# Mutational analysis of a minibinder against an Agrobacterium DNA-binding protein

The target is a DNA-binding protein with an HTH domain from the Agrobacterium tumefaciens complex.

Target sequence: MEAYHADRLYAEDPFVAAAKAAKSVVVEHEVYAEHSPPQRLLYLQRTFGVHNRTLFPIARESVTYGAVGVTRATPFDDEELTFLSLVAETIHTVVTKPLMEKFAAEHLRLSKGEMACLSQASLGLTSDGIAKATGYQVDTVNSYVKSAVKKLGASNRTQAIAEAIRRRLIA

Starting binder sequence: RRFNEEYLDKLFSNLSLYVAFWGGDKSIYISISTDDDDDYDDDDDSEWQKELGKKVKKAAKKLIKKL

Here is the predicted structure of the unmutated complex.
Amino acid sequence: MEAYHADRLYAEDPFVAAAKAAKSVVVEHEVYAEHSPPQRLLYLQRTFGVHNRTLFPIARESVTYGAVGVTRATPFDDEELTFLSLVAETIHTVVTKPLMEKFAAEHLRLSKGEMACLSQASLGLTSDGIAKATGYQVDTVNSYVKSAVKKLGASNRTQAIAEAIRRRLIA
Amino acid sequence: RRFNEEYLDKLFSNLSLYVAFWGGDKSIYISISTDDDDDYDDDDDSEWQKELGKKVKKAAKKLIKKL
Repeated sequence: MEAYHADRLYAEDPFVAAAKAAKSVVVEHEVYAEHSPPQRLLYLQRTFGVHNRTLFPIARESVTYGAVGVTRATPFDDEELTFLSLVAETIHTVVTKPLMEKFAAEHLRLSKGEMACLSQASLGLTSDGIAKATGYQVDTVNSYVKSAVKKLGASNRTQAIAEAIRRRLIA
Repeated sequence: RRFNEEYLDKLFSNLSLYVAFWGGDKSIYISISTDDDDDYDDDDDSEWQKELGKKVKKAAKKLIKKL
């Protein structure tokens, strides 16, 4: 519920700011003890029954790119927090993996061929090596890579690979 | 043994779960239905959220077996 449209107040929420900077679990009451949220945010949370927000940041190579969040009417105890921390990354991966494929297709308009070529390029393969690995003709590989560079808004192949990795479009 | 499928099922029936990811200038939040969602929502989002909840529980149960 809260995930859809508290977006204006979301930018003013110290809980969210703490979550993006954190390397471990973020507990709402601990954050709010140090950084008061706007009263209108507290009102909306009470109105929609959002209590005890707890957020587990998800990071890759020192970059936090997401989170798993839970709320409940009663506080979470330490055992529950430990369990959630153990499964959080798995939960995040299951939910977001198909979304990244759909996002690439619908918003960046990257084709499966373009994605496959970027993935092989990230292994250090030349266009000939990519063609061998994918079954495409070399000219097709070059076209896919060039098109993918443009669609990612990159200046060159190296930047396109880095951008794709950062967005989790490829491994 | 501390964390088993019964523990997961009970915990997930008592909470609201969401996933956030941040890429570039975009922030996306997805609510996941991990409890009995009945028919309160008739939108495609409700059915999609139930499907994600099943996948989430299945993946978490599989992970628990390795602990």

All structures and outcomes described here are computational predictions, and none has been confirmed by experiment.

## F12Y and L17A

The first candidate mutates binder F12, in the first helix, and L17, in the first strand. Both graze target I91, with F12 also near target F83 and L84, and L17 near target V68, G69 and V70. Predicted affinity falls far below that of the starting design, which remains the incumbent. No reliable binding mode emerges, so an explanation is tentative: adding a hydroxyl and shortening a leucine may disturb a hydrophobic cluster.

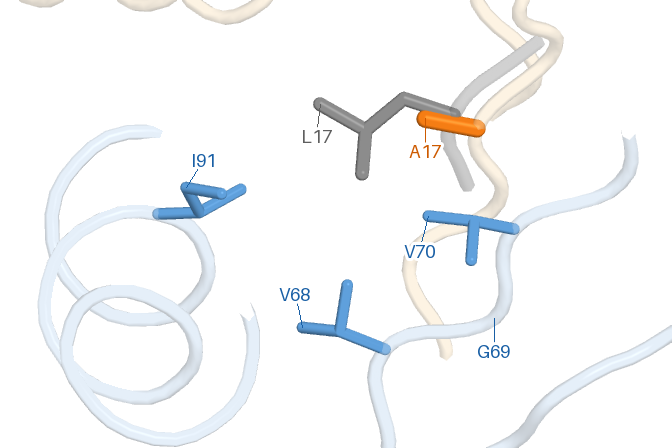
L17A beside target V68, G69, V70 and I91, with the old side chain gray, the new one orange and target residues blue. Each close-up shows one of several predicted models, with close polar atoms joined by dashes; only those that persist from model to model count as bonds in the text.

## Y18G and Y29P

Binder Y18, in the first strand, rests against target G69 and shares a backbone hydrogen bond with it, while Y29, in the second strand, has no persistent target contact. The pair probably impairs binding, according to the prediction, and is discarded. G18 keeps the hydrogen bond but loses the packing, and P29 makes no contact. Proline lacks an amide hydrogen and may disrupt the binder's own sheet.

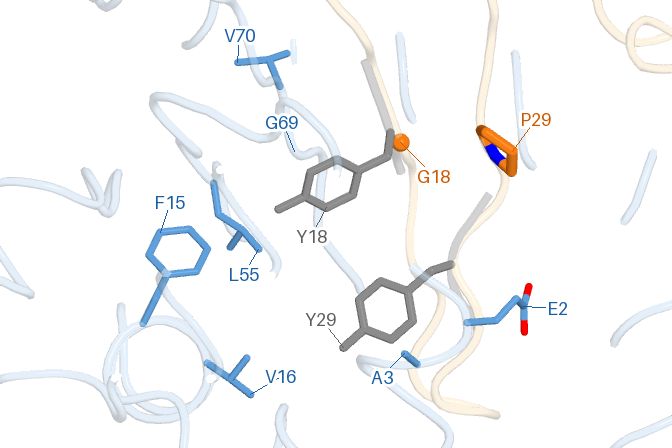
Y18G and Y29P with target V16, L55, G69 and V70.

## L11F and A60D

Binder L11, in the first helix, sits among target F76, E80, F83 and L84, and A60, in the second helix, meets target V87. The modelled interaction suffers greatly in this variant, and the incumbent stands. F11 keeps the same neighbors, but D60 loses V87, and binder F3 and Y7 shed hydrophobic contacts. A carboxylate facing valine is a plausible cause, as is crowding by the new ring.

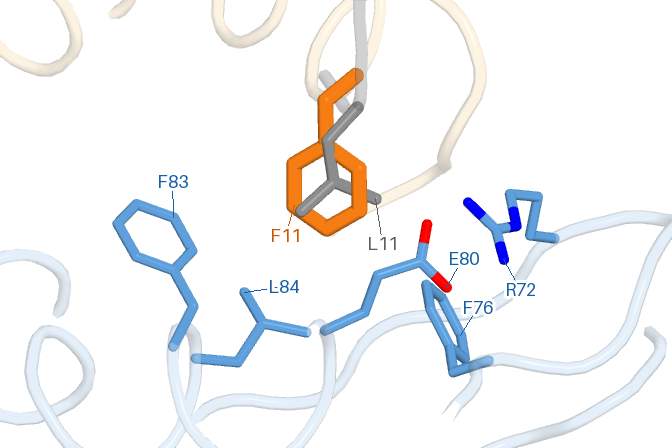
L11F among target F76, E80, F83 and L84.

## Y7F and L8E

Binder Y7 and L8, neighbors in the first helix, both lean on target F83. Mutating them is predicted to weaken binding severely, so neither change is kept. F7 contacts target E79, E80 and F83, but E8 disengages and binder F3 loses target T82 and L86. The charge may be unwelcome beside an aromatic ring, although the missing tyrosine hydroxyl could also matter.

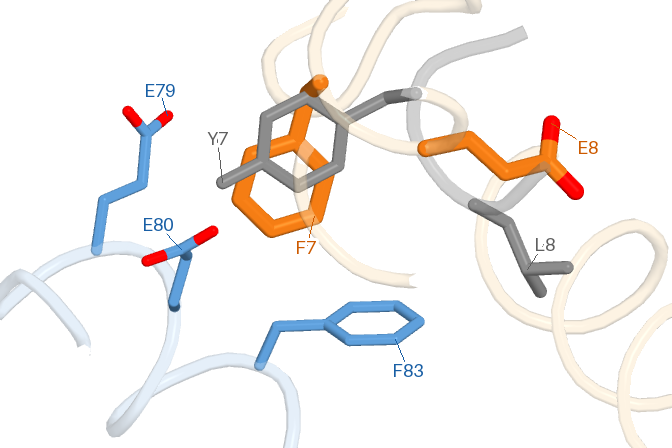
Y7F and L8E with target E79, E80 and F83.

## I30M and I64A

Binder I30, in the second strand, contacts target V95, and I64, in the second helix, contacts target F83. The mutations appear detrimental to predicted binding and are dropped. M30 reaches target L99 as well as V95, and A64 still meets F83, but binder Y7 loses that ring. The smaller alanine may leave the packing around F83 looser despite the methionine's extra reach.

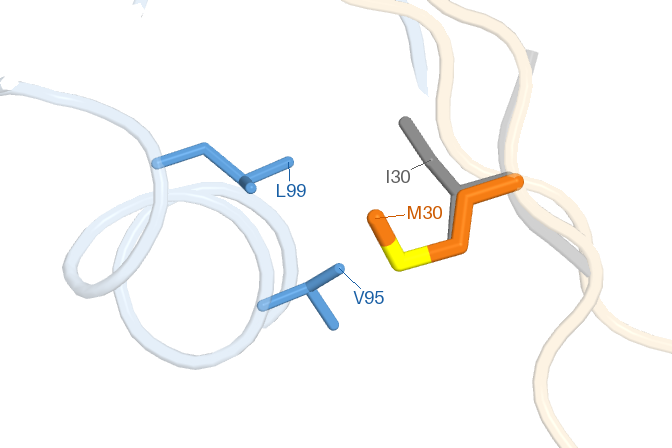
I30M beside target V95 and L99.

## R2Y and A20S

Binder R2, in the N-terminal loop, forms a salt bridge with target E79, while the backbone of A20, in the first strand, hydrogen-bonds to target A67 and H92. Predicted affinity is retained at about the same level, and the incumbent is unchanged. Y2 loses the salt bridge, whereas S20 keeps both bonds and adds another to the A67 backbone. Either both changes matter little or they offset each other.

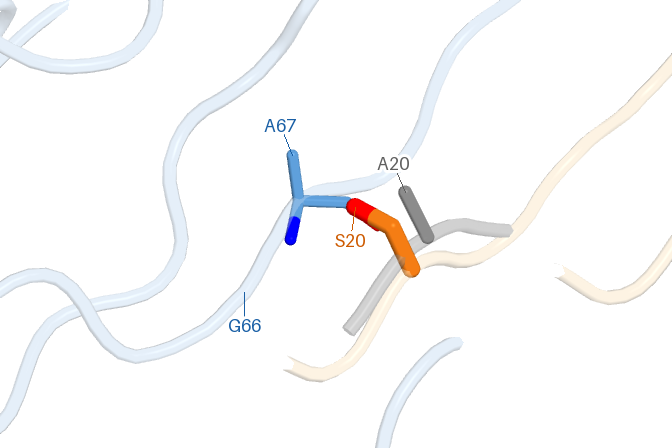
A20S beside target G66 and A67.

## L17R and F21M

In the binder's first strand, L17 lightly brushes target V68, G69, V70 and I91, and F21 lies against target T96 and M100. In the model, this pair probably impairs binding severely, and it is rejected. The binder shifts, and neither new residue holds a contact. Position 17 has now lost its leucine in two poor candidates, suggesting that it contributes more than its light contacts imply.

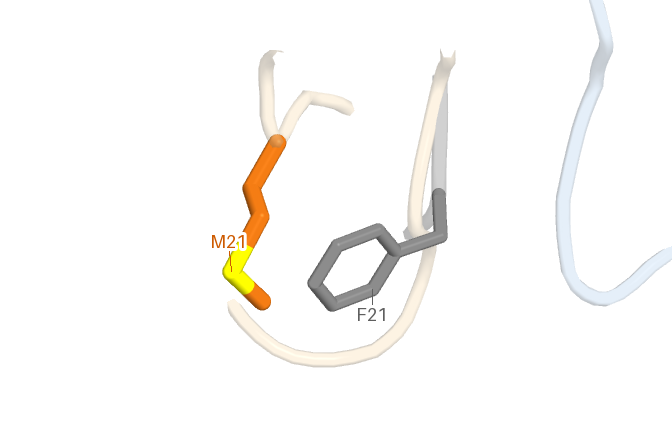
F21M, with the old binder superposed on the new pose and no target residue near enough to draw.

## Y7L and L15W

Binder Y7 contacts target F83, and L15, in the loop before the first strand, contacts target V70 and F76. The predicted interaction suffers heavily, and the incumbent stays. The model cannot place this variant with confidence, leaving no contacts to interpret. Tryptophan may be too bulky for the leucine's site, or position 7 may need its tyrosine.

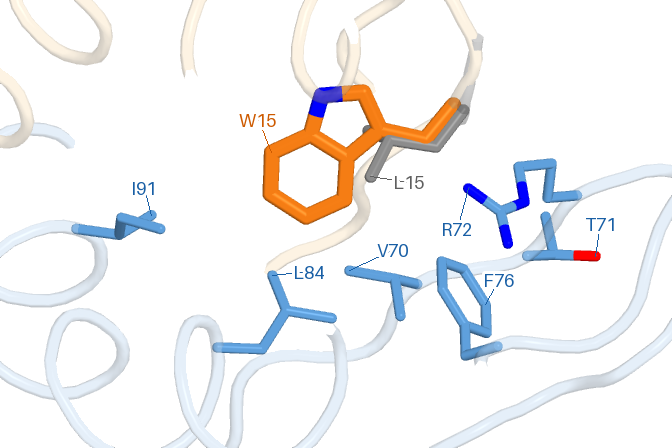
L15W with target V70, R72, F76 and L84.

## F21Y and E51K

Binder F21 rests on target T96 and M100, while E51, in the second helix, has no lasting target contact. The pair is predicted to improve binding, and this candidate becomes the incumbent with both mutations. Y21 lies against target Y65 and R167 and hydrogen-bonds to the R167 backbone. Tyrosine plausibly suits a site offering both packing and a polar partner, though K51, still without contacts, could help indirectly.

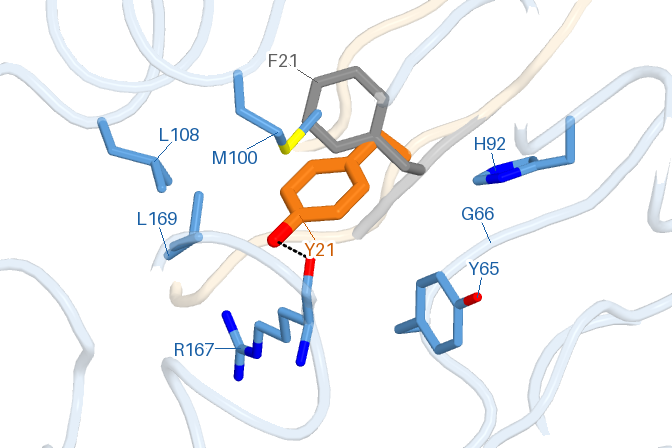
F21Y with target Y65, H92, M100 and R167.

## Y7F and L15W

Binder Y7, against target F83, now becomes phenylalanine, and L15, against target V70 and F76, again becomes tryptophan. The combination appears strongly detrimental to modelled binding and is not adopted. F7 touches target E79, E80 and F83, while W15 keeps V70 but exchanges F76 for target R72. Tryptophan may fit the hydrophobic recess poorly, but both candidates carrying it also lack Y7.

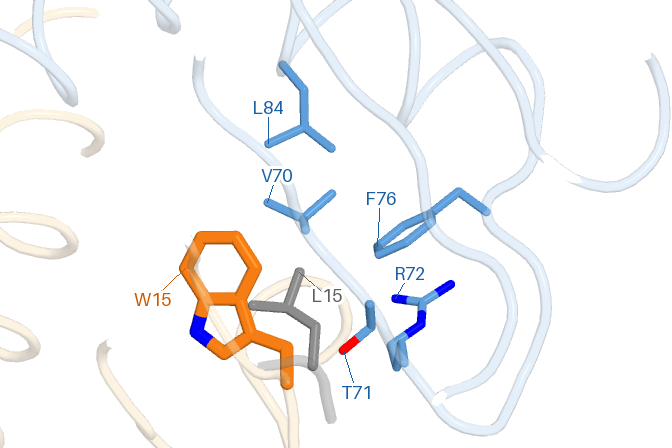
L15W among target V70, T71, R72 and F76.

## N14K and Y21I

Binder N14, at the end of the first helix, only skims target R72, whereas Y21 engages target Y65 and R167. Predicted affinity stays close to that of the incumbent, which is kept. K14 remains peripheral, and I21 settles against target T96 and F103. The hydrogen bond to R167 therefore seems dispensable, perhaps because a strand-favoring hydrophobic residue finds alternative packing.

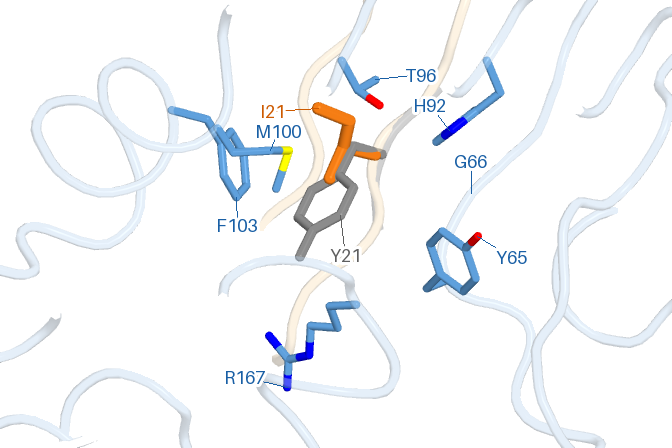
Y21I with target Y65, T96, F103 and R167.

## W22P and K26S

Binder W22, just past the first strand, spans target K20 and T64 through A67, with a backbone hydrogen bond to Y65. Binder K26, in the same loop, grazes target H107. By prediction, these mutations probably impair binding, and they are set aside. P22 touches only Y65, without the hydrogen bond, and S26 makes no contact. Losing both the broad indole and a backbone donor is the likelier cause.

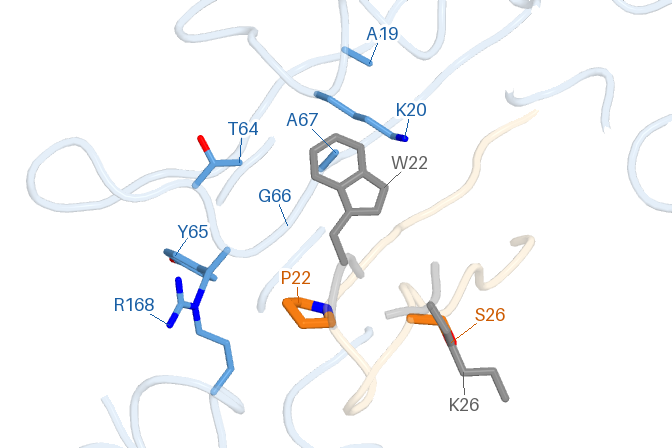
W22P and K26S with target K20, T64, Y65, G66 and A67.

## L11Q and A59E

Binder L11 nestles against target E80, F83 and L84, while A59, in the second helix, lies at the fringe of target T90 and V94. The computed interaction suffers badly, and the incumbent holds. No dependable complex is predicted. Both mutations bring polar groups toward a largely hydrophobic surface, where shedding water would probably be costly.

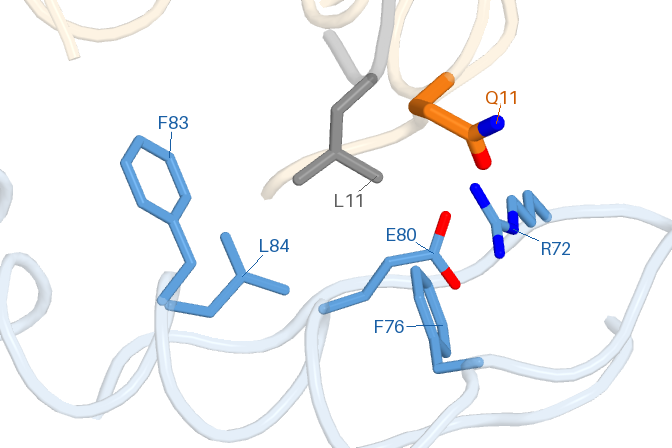
L11Q with target F76, E80, F83 and L84.

## Y21P and W22P

Binder Y21 engages target Y65 and R167, and W22 covers target K20 and T64 through A67. The double proline is predicted to weaken binding and is not carried forward. P21 moves to target F103, and P22 to target H92, T96 and M100, with both hydrogen bonds gone. Consecutive prolines probably steer this segment away from the target strand.

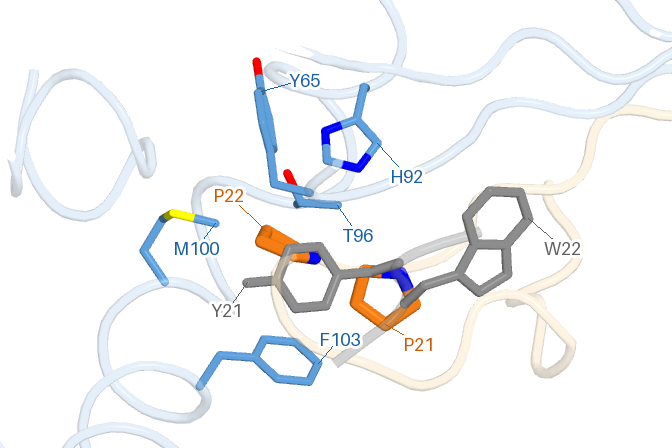
Y21P and W22P with target Y65, H92, T96, M100 and F103, the old binder superposed on the new pose.

## S27D and A60V

Binder S27, in the loop between the strands, makes glancing contact with target K20, as A60 now does with target V87. The mutations appear beneficial to predicted binding, and both pass into a new incumbent. D27 forms a salt bridge with K20, V60 meets target V87 and I91, and the binder's G23 backbone gains a hydrogen bond to target R167. Charge pairing and fuller hydrophobic packing may both contribute, the latter consistent with the poor showing of the D60 candidate.

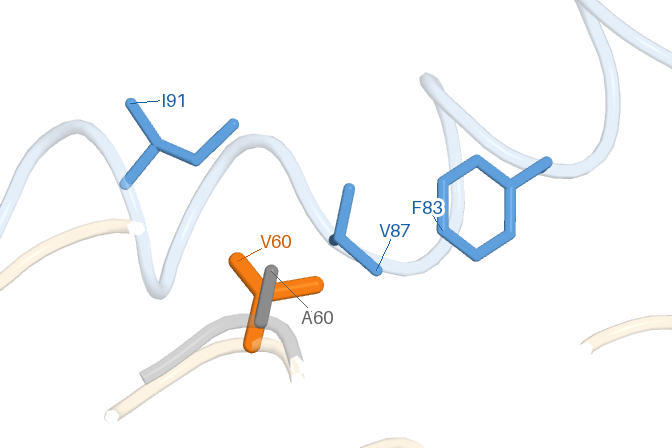
A60V beside target F83, V87 and I91.

## S16N and Y18G

In the first strand, binder S16 and Y18 form backbone hydrogen bonds with target T71 and G69 respectively, and Y18 also lies against target L55 and G69. Predicted affinity is essentially retained, so the incumbent continues. Both backbone bonds survive, and N16 adds a hydrogen bond to T71. Unless that bond compensates, the ring at position 18 seems expendable, which points toward Y29P as the earlier liability.

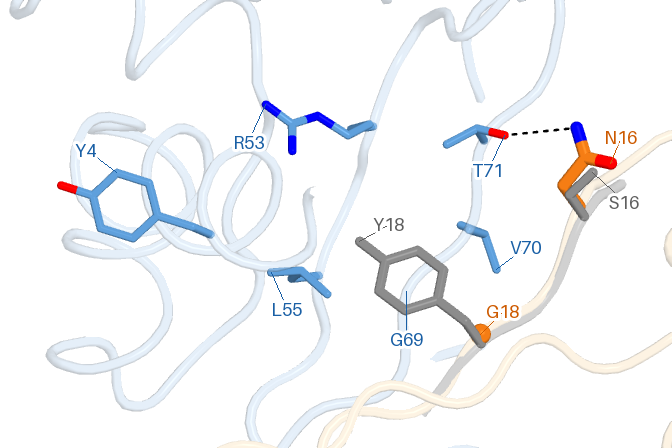
S16N and Y18G with target L55, G69, V70 and T71.

## Y21P and L63F

Binder Y21 now contacts target Y65 and M100 and bonds to the R167 backbone, while L63, in the second helix, meets target V87. The model indicates that the pair probably impairs binding, and it is discarded. F63 keeps V87, but P21 makes only a backbone hydrogen bond to target H92, and binder W22 loses target A19 and K20. Proline may distort the end of the strand in a way that isoleucine does not.

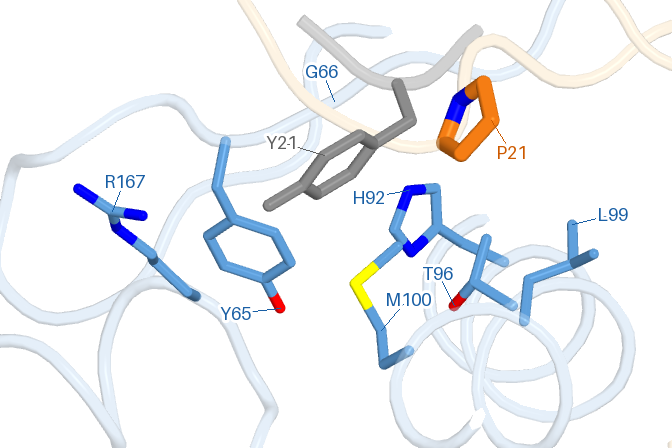
Y21P with target Y65, H92, M100 and R167.

## F12R and D27V

Binder F12 lightly touches target L84 and I91, and D27 pairs with target K20. The predicted interaction suffers sharply, and the incumbent remains. Neither new residue keeps a contact, and binder W22 loses target A19, K20 and T64. Removing the salt bridge may loosen the loop, but earlier incumbents lacked it too, so a charge at hydrophobic position 12 is also suspect.

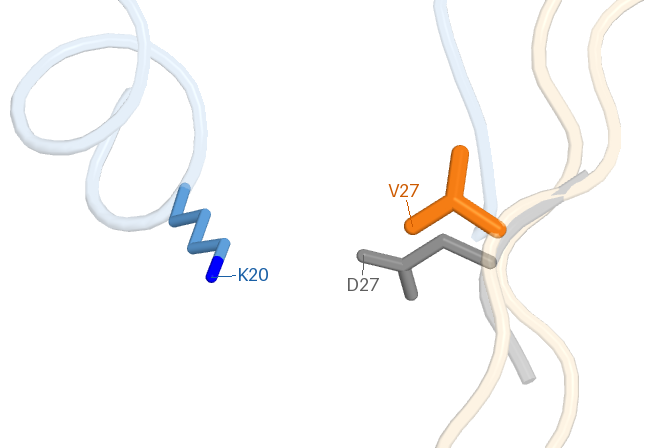
D27V beside target K20.

## Y7F and I30N

Binder Y7 contacts target F83, and I30 contacts target V95. The mutations are predicted to weaken binding greatly and are rejected. N30 trades V95 for target L99, a poor partner for an amide. As in the Y7F and L8E candidate, F7 spreads across target E79, E80 and F83 while binder F3 loses target T82 and L86, so a displaced N-terminal segment may share the blame.

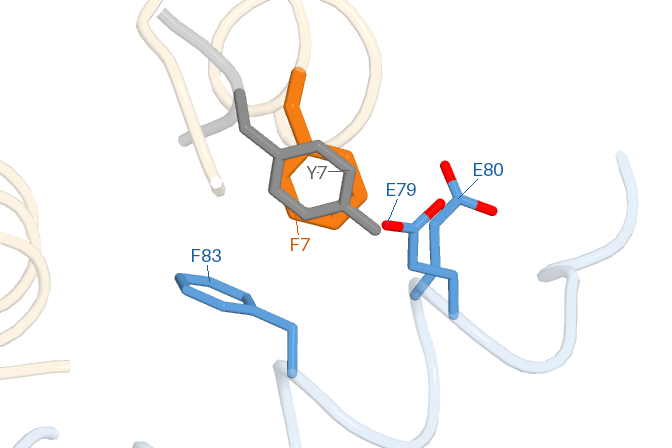
Y7F beside target E79, E80 and F83.

## The resulting design

The best design overall carries F21Y, S27D, E51K and A60V. It is predicted to bind better than the starting design, with a confidently modelled interface.

Final binder sequence: RRFNEEYLDKLFSNLSLYVAYWGGDKDIYISISTDDDDDYDDDDDSEWQKKLGKKVKKAVKKLIKKL

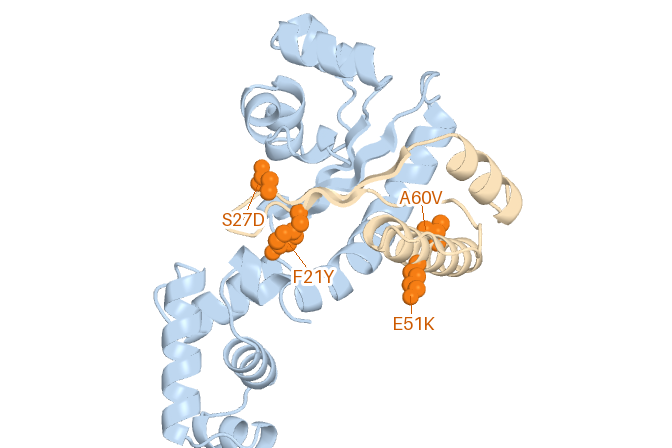
The final complex, with the target pale blue, the binder pale orange and the mutated side chains as orange spheres.

## What the target wants from a binder

The predictions favor hydrophobic coverage of the target's helical surface. Binder F3, Y7, L8, L11 and I64 surround target F83, V60 and L63 cover target V87, V56 and V60 meet target I91, and V19, I30, I32 and L52 gather at target V95. Leucine at binder position 15 suits target V70 and F76, and F12 and L17 seem worth keeping despite their light contacts. Every candidate lacking Y7 fares much worse, although each carries a second mutation.

They also favor an intact binder strand, paired through the backbones of positions 16, 18, 20 and 22 with target T71, G69, A67 and Y65. Side chains at 16, 18 and 20 seem fairly permissive. Beyond them, the preferred residues are tyrosine or isoleucine at 21, tryptophan at 22, and aspartate at 27 opposite target K20.

The models disfavor polar or charged replacements at binder positions 8, 11, 12, 17, 30, 59 and 60, larger rings at 11 and 15, truncation at 17 and 64, and proline at 21, 22 and 29. Because all mutations were evaluated in pairs, these preferences for individual positions remain inferences.